# Side-chain changes at the interface of a nanobody and a DUF4288 protein

The starting design is a nanobody (VHH) modelled against a DUF4288 domain-containing protein from Actinomycetota, of which the sequence here may represent a single domain.

Target sequence: MSALSASVYRVTVRGRFRNLTEQAQRYLAGAQAEHDIFRSAYTEEGTFTYDERIQFFNLRYEVRAVDAAAAEATGQSEAELFLRTMGFGYDRLTVQVVDVSAIWDDVERRR

Starting nanobody: QLQLVESGGGLVQPGGSLRLSCEASGFTFSRATMGWYRQAPGKQRELVAFIPLFGGSLYADSVKGRFTISRDNAKNTVYLQMNSLRPEDTAIYYCAALMLRDDVIYKYWGKGTPVTVSS

Structure prediction before any mutation:
């Protein structure tokens, strides 16, 4: 990692489940008891949440990237990898990117 | 503690076959999506084949019809049968697991097993 100045982004990938198999629906319904539907944390690994009706989902990533376009591409690629390799069918994804570098720089300077 | 241990790589002539194995431990095998990536020298790691938890197996276009992925939950093992091998299949092959824990997506990689396809 030799980037001198990488920004930190919060990337939200939103979509709608589509054509979920019966097994996928049972898995998601069963996981709701363990699922914190109010969790909105951004993580480098990705945080996956969905509504009670199992219609809409959010994937939230914290991404270090050279710019917002790169952060968007990373988040979309990670989300597609997760959804496809789990076997969760989905509609078109929408991606929201917010630069949070000022918060990170301010925290580091105070330490 | 999660471990993925690959085996079955080696040197093989073009047109030959190899079977890769990946034994997993330290997690509930039947609840993880499992698969294989590969990385050739100077290239980025690319998906080869995956068994989703739900739905049918996924294959890269370059390996469809030649490679077959399967899993044996009783042995905590995923396999990649590689037939009709070509020089461009030369790479380090990595076993990968992807799972949810507390709404967070975790990815795990094995150490890799090298495969060389050469005359």
């Amino acid at each position: 990692m030799s980037a001198l100045s990488a920004s930190v982004y919060r990337v939200t990938v939103r979509g709608r489940f589509r054509n979920l198999t019966e097994q996928a629906q049972r898995y998601l319904a069963g996981a709701q008891a363990e699922h914190d539907i109010f969790r909105s944390a951004y993580t480098e690994e990705g945080t996956f949440t969905y509504d009670e009706r199992i219609q809409f989902f959010n994937l939230r990533y914290e991404v270090r990237a050279v710019d917002a376009a790169a952060a968007e591409a990373t988040g979309q690629s990670e989300a597609e990898l997760f959804l496809r390799t789990m076997g969760f069918g989905y509609d078109r994804l929408t991606v929201q990117v917010v630069d949070v570098s000022a918060i990170w720089d301010d925290v580091e300077r105070r330490r | 503690q999660l471990q993925l241990v690959e085996s079955g790589g080696g040197l093989v002539q073009p047109g030959g076959s190899l079977r890769l194995s990946c034994e997993a431990s330290g997690f509930t095998f039947s609840r993880a999506t499992m698969g294989w990536y590969r990385q050739a020298p100077g290239k980025q790691r690319e998906l080869v084949a995956f068994i989703p938890l739900f739905g049918g197996s996924l294959y890269a276009d370059s390996v469809k019809g030649r490679f077959t992925i399967s899993r044996d939950n009783a042995k905590n093992t995923v396999y990649l049968q590689m037939n009709s091998l070509r020089p461009e299949d030369t790479a380090i092959y990595y076993c990968a697991a992807l799972m949810l824990r507390d709404d967070v997506i975790y990815k795990y990689w094995g150490k890799g097993t090298p495969v060389t396809v050469s005359s």

Residues are numbered sequentially along each chain, not by an antibody scheme. All structures and outcomes are computed rather than measured, with each effect reflecting how a model rates the predicted interface.

The nanobody rests on two adjoining patches. At the first, Phe54 of CDR2 lies against the target's Gln23, Ala24, Tyr27, Gly87 and Phe88 and shares a backbone hydrogen bond with Met86. Nearby, binder residues Thr33, Phe50, Leu53 and Leu58 cover the target's helical stretch from Arg84 to Met86. At the second, Asp103 and Ile105 of CDR3 pair their backbones with the target's Phe48 and Gly46. Binder residues Leu98, Leu100 and Ile105 gather around target Phe82, and Lys107 forms a salt bridge with target Glu78. Each candidate is made from the best design so far, called the baseline, and compared with it.

(1) D102S and D103G, both in CDR3, leave predicted affinity essentially unchanged, and neither is kept. Position 102 trades a faint contact with target Arg39 for one with Glu34. Gly103 gives up the aspartate's hydrogen bonds to target His35 and the Asp36 backbone but retains the backbone pairing with Phe48. The lost bonds seem to add little here, as is common for polar contacts that compete with water.

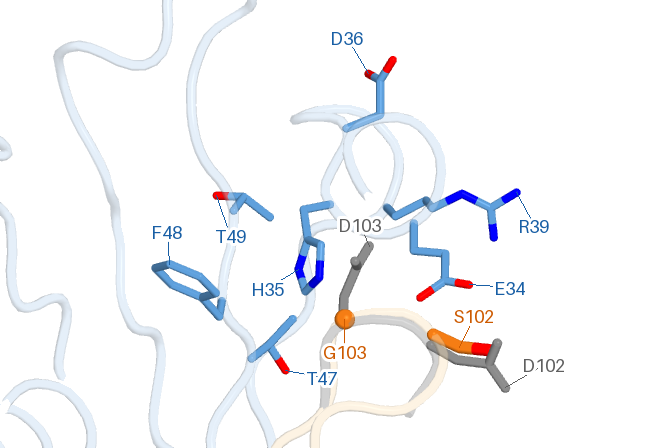
D102S and D103G are shown with old side chains in gray, new ones in orange, and target residues including Glu34, His35 and Phe48 in blue. Each close-up shows one of several predicted models, with close polar atoms joined by dashes; some don't hold up in repeat predictions, and the text doesn't count them.

(2) With L53S and I105M, predicted affinity falls sharply. Ser53 loses the leucine's contact with target Met86 and only grazes Tyr27. Met105 keeps its backbone bond and its contact with target Phe82, but no longer lies against Gly46 or Phe48. The hydrogen bonds from Thr33 and Phe54 to the target also disappear. Both patches lose nonpolar packing, so either change could be responsible.

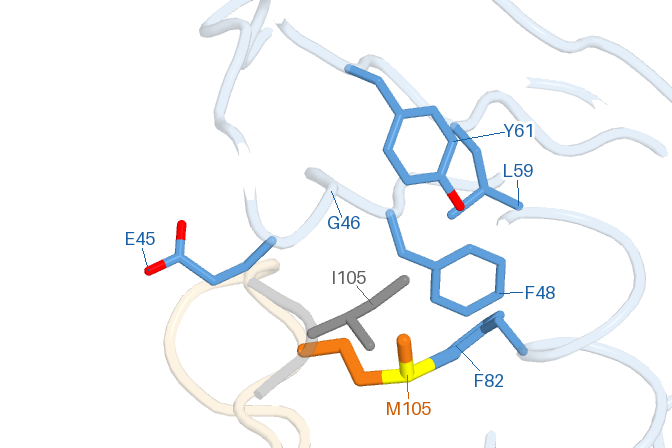
I105M is shown beside target Gly46, Phe48 and Phe82.

(3) The candidate carrying T33I and L53I underperforms by a wide margin in silico. In the baseline, Thr33 hydrogen-bonds to the backbone of target Thr85, and Leu53 rests on Met86. Isoleucine has no hydroxyl for the first role and branches closer to the backbone than leucine, which may hinder the second. The model cannot place this candidate reliably, so both explanations are conjecture.

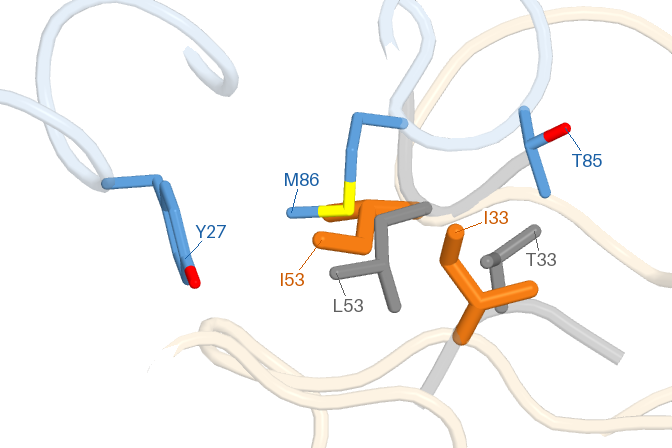
T33I and L53I appear with target Tyr27, Thr85 and Met86.

(4) F54I and K107N are predicted to destabilize the complex greatly. No dependable arrangement emerges, leaving only the old contacts to interpret. Isolated by neither test, two losses are plausible: isoleucine lacks the broad ring that spans the target's Gln23 to Tyr27 helix and Gly87 loop, and neutral asparagine cannot form the salt bridge with target Glu78.

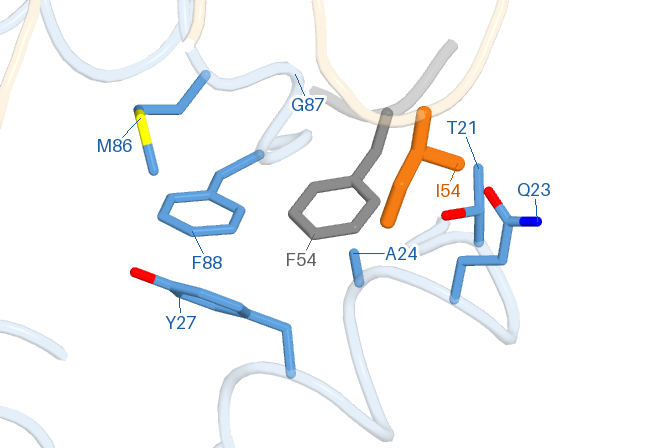
F54I is laid onto the earlier design's pose, among target Gln23, Tyr27, Gly87 and Phe88.

(5) R31K with D103P makes the nanobody less likely to bind, by the model. Arg31 leans on target Tyr27, whereas Lys31 finds no lasting partner. Pro103 keeps the backbone bond to target Phe48 and touches His35, Arg39 and Thr47, while the binder's Asp102 takes over hydrogen bonding to His35. Tyr106 loses its packing against target Glu45. The cost may come from these lost contacts or from proline constraining the loop.

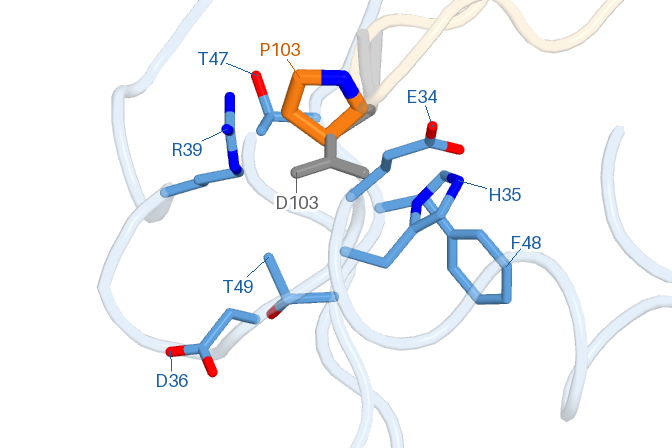
D103P is drawn with target His35, Arg39, Thr47 and Phe48.

(6) Predicted affinity decreases steeply with L53T and I105H. The new contacts are unknown because the binding geometry is uncertain. Both changes put more polar side chains where aliphatic ones meet the target's Met86, Phe48 and Phe82, and this hydrophobic surface probably offers little to repay the cost of stripping water from them.

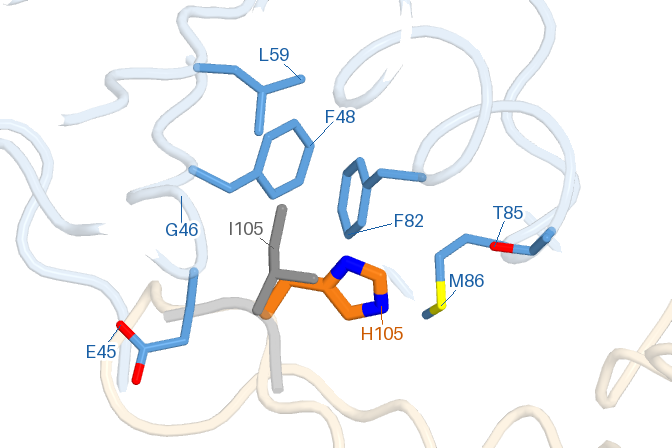
I105H is shown near target Gly46, Phe48 and Phe82.

(7) L98I and D102G are predicted to stabilize the complex, and both enter the baseline. Leu98 contacts target Phe82 and Met86, while Ile98 settles against Thr85. Gly102 merely brushes target Glu34 and His35, much as the aspartate brushes Arg39. The contacts do not clearly explain the gain. A β-branched residue at 98 or a flexible, uncharged one at 102 may suit the conformation of CDR3.

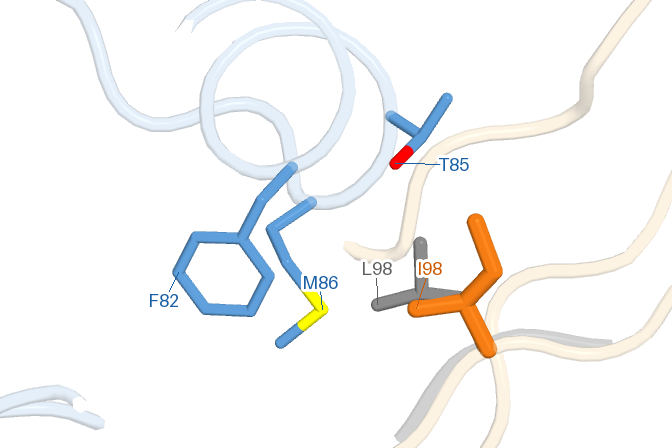
L98I appears beside target Phe82, Thr85 and Met86.

(8) The pair L100M and G102F underperforms the new baseline in silico. Leu100 bridges target Phe48 and Phe82; methionine keeps Phe48 but exchanges Phe82 for Tyr27. Phe102 lies against target Glu34, an acidic partner of little obvious value to a nonpolar ring. Elsewhere Ile105 gains contact with target Phe48, while Asp103 loses its packing against His35. Weaker coverage of Phe82 and the loss of glycine's flexibility are both possible causes.

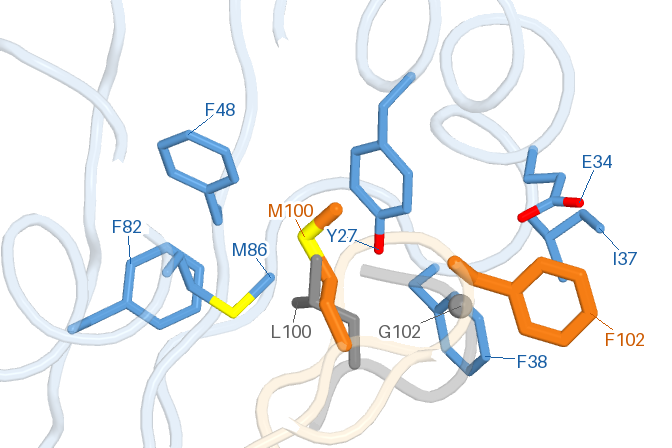
L100M and G102F are shown with target Tyr27, Glu34, Phe48 and Phe82.

(9) With F54V and I105H, the model finds the nanobody far less likely to bind. It yields no trustworthy placement. Valine is presumably too short to fill the site of Phe54 beside target Tyr27 and Phe88, and histidine again replaces a hydrocarbon contact with target Phe82 by a polar ring. Their separate costs cannot be resolved.

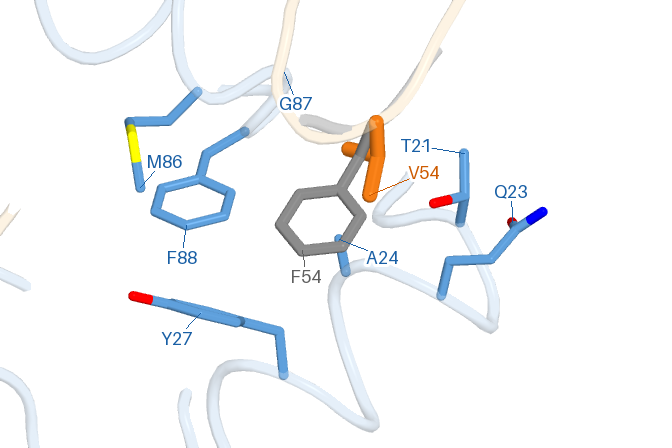
F54V is drawn among target Gln23, Ala24, Tyr27 and Phe88.

(10) V104L and I105Y bring a large fall in predicted affinity. Locally the contacts look richer: Leu104 rests on target Thr47, which valine only skims, and Tyr105 reaches Leu59 and hydrogen-bonds to Tyr61 and the Glu45 backbone. However, position 105 loses its backbone pairing with target Gly46, and Leu53 and Phe54 lose theirs with Met86. The bulkier side chains may push the nanobody out of register, at a cost that new contacts do not offset.

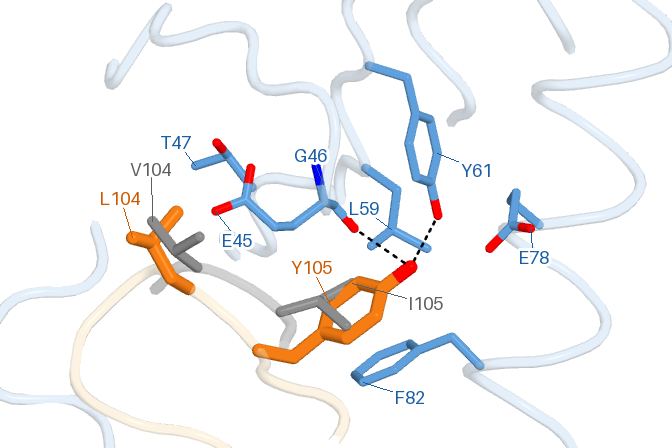
V104L and I105Y appear with target Glu45, Gly46, Thr47, Tyr61 and Phe82.

(11) Predicted affinity rises with T33G and F50K, and both are carried forward. Gly33 surrenders the threonine's hydrogen bond to the backbone of target Thr85. Lys50 lies against Thr85 as the phenylalanine does, and adds a hydrogen bond to it. Leu53 gains a backbone bond to the same residue, and Ile98 and Ile105 pick up target Phe82 and Phe48 respectively, although Leu58 leaves Arg84. A small residue beside a flexible hydrogen-bond donor may let the target helix seat more closely.

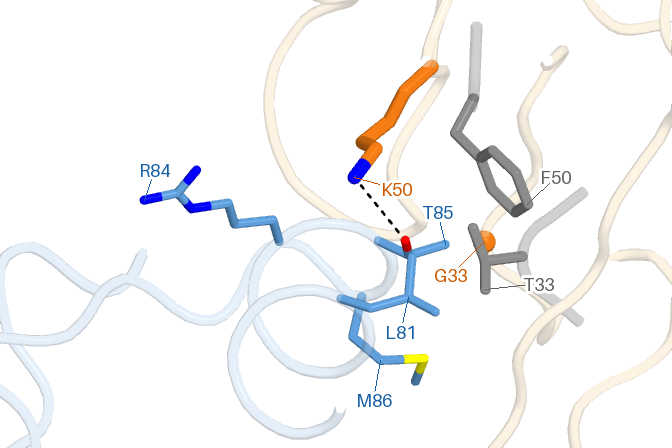
T33G and F50K are shown against target Leu81, Arg84, Thr85 and Met86.

(12) M99F with D103Y outperforms the baseline in silico and replaces it. Position 99 has only marginal contact with target Met86 before and after. Asp103, by now contributing just its backbone bond to target Phe48, gives way to a tyrosine that keeps the bond and lies against His35, Ala41 and Thr47. Leu100 also gains target Tyr27 and His35. The added packing is a plausible cause, though Phe99 could help by shaping the loop.

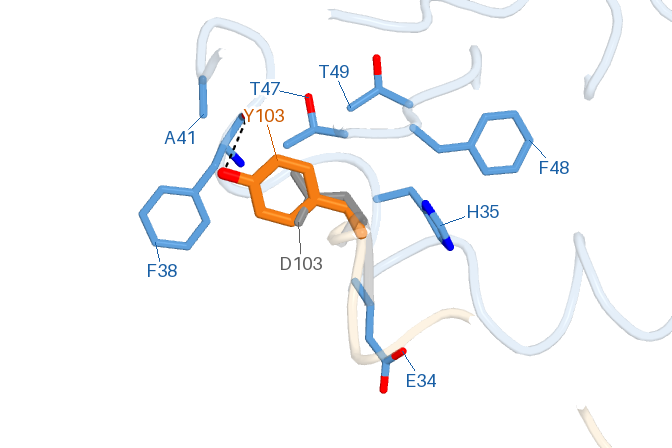
D103Y is drawn with target His35, Ala41, Thr47 and Phe48.

(13) F54V and Y106W are predicted to destabilize the complex severely. Val54 retains target Gln23 and Gly87 but loses Ala24, Tyr27, Phe88 and the backbone bond to Met86. Trp106, like the tyrosine, scarcely reaches target Glu45. The hydrogen bonds from Lys50 to target Thr85 and from the Lys107 backbone to Glu45 also vanish. Although F54V is not tested alone, these contacts and candidates 4 and 9 suggest that the ring at 54 is an anchor.

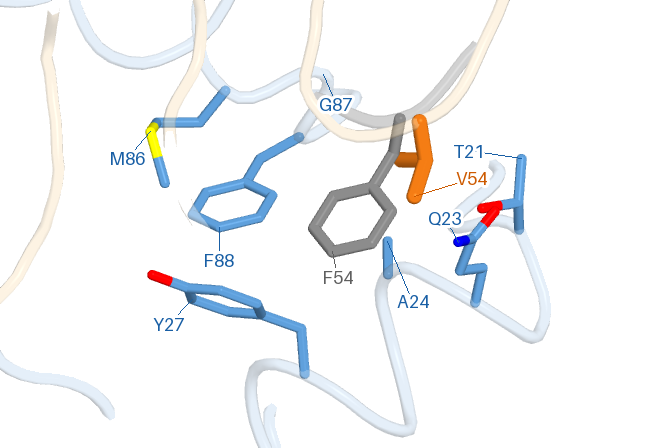
F54V appears beside target Gln23, Tyr27, Met86 and Gly87.

(14) Combining F54R with Y103G makes predicted affinity decrease drastically. The model settles on no reliable orientation. Arginine brings a charge to the largely nonpolar site by target Ala24 and Phe88, and glycine has no side chain to cover His35, Ala41 and Thr47, so both patches are probably weakened.

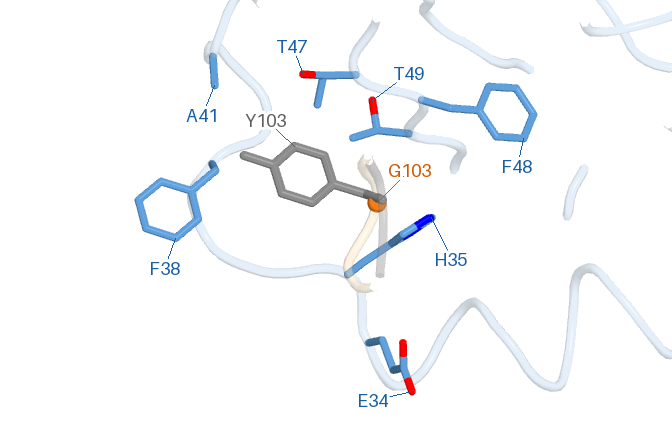
Y103G is shown with target His35, Ala41 and Thr47.

(15) L53I and Y103G leave the nanobody much less likely to bind, by the model. Ile53 still touches target Met86 and adds Tyr27, but its backbone bond to Thr85 is gone, as is that of Phe54 to Met86. Gly103 keeps only its pairing with target Phe48. Since glycine at 103 is tolerated in candidate 1, suspicion falls on β-branching at 53, although here glycine also removes the tyrosine's packing.

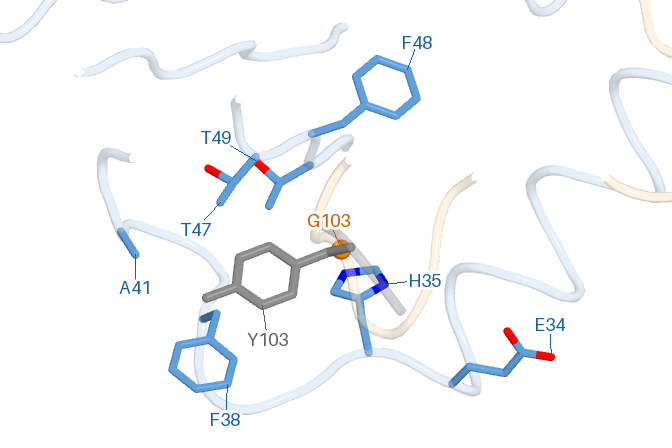
Y103G is drawn near target His35, Thr47 and Phe48.

(16) M34L and Y103T perform on a par with the baseline in silico and are not adopted. Position 34 stays at the fringe of target Thr85. Thr103 preserves the backbone bond to target Phe48 and the contact with His35, and exchanges Ala41 and Thr47 for Thr49 and a hydrogen bond to the Arg39 backbone. A smaller polar residue can apparently compensate for the ring through different contacts.

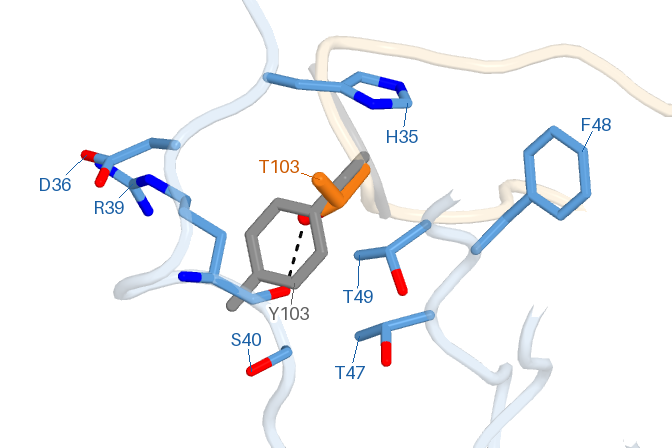
Y103T appears with target His35, Arg39, Phe48 and Thr49.

The best design overall is candidate 12, which carries T33G, F50K, L98I, M99F, D102G and D103Y. It far outperforms the starting design in silico, and its interface is predicted with confidence.

Final nanobody: QLQLVESGGGLVQPGGSLRLSCEASGFTFSRAGMGWYRQAPGKQRELVAKIPLFGGSLYADSVKGRFTISRDNAKNTVYLQMNSLRPEDTAIYYCAAIFLRGYVIYKYWGKGTPVTVSS

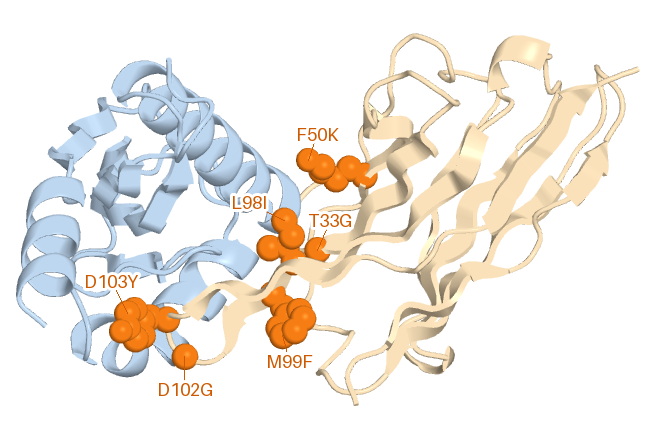
The final complex is shown whole, with the target in pale blue, the binder in pale orange and side chains that differ from the start as orange spheres.

The predictions favor a binder that combines closely fitted hydrophobic side chains with backbone hydrogen bonds at both patches. In CDR2, this means an aromatic Phe54 between the target's Tyr27 helix and Gly87 loop, and Leu53 on target Met86, with their backbones paired to Met86 and Thr85. Lys50, accompanied by Gly33, supplies a further hydrogen bond to target Thr85. In CDR3, aliphatic Ile98, Leu100 and Ile105 cover target Phe82 and Phe48, the backbones of residues 103 and 105 pair with Phe48 and Gly46, and Lys107 offers a positive charge to Glu78. Binder position 103 is more permissive, accepting tyrosine or threonine against target His35, while 102 can be small and uncharged.

Because the changes come in pairs, preferences at single positions remain inferences. With that caution, the predictions disfavor aliphatic or charged replacements for Phe54, polar or β-branched residues at 53, and methionine, histidine or tyrosine at 105. They also weigh against extra bulk that gains side-chain contacts at the expense of backbone pairing.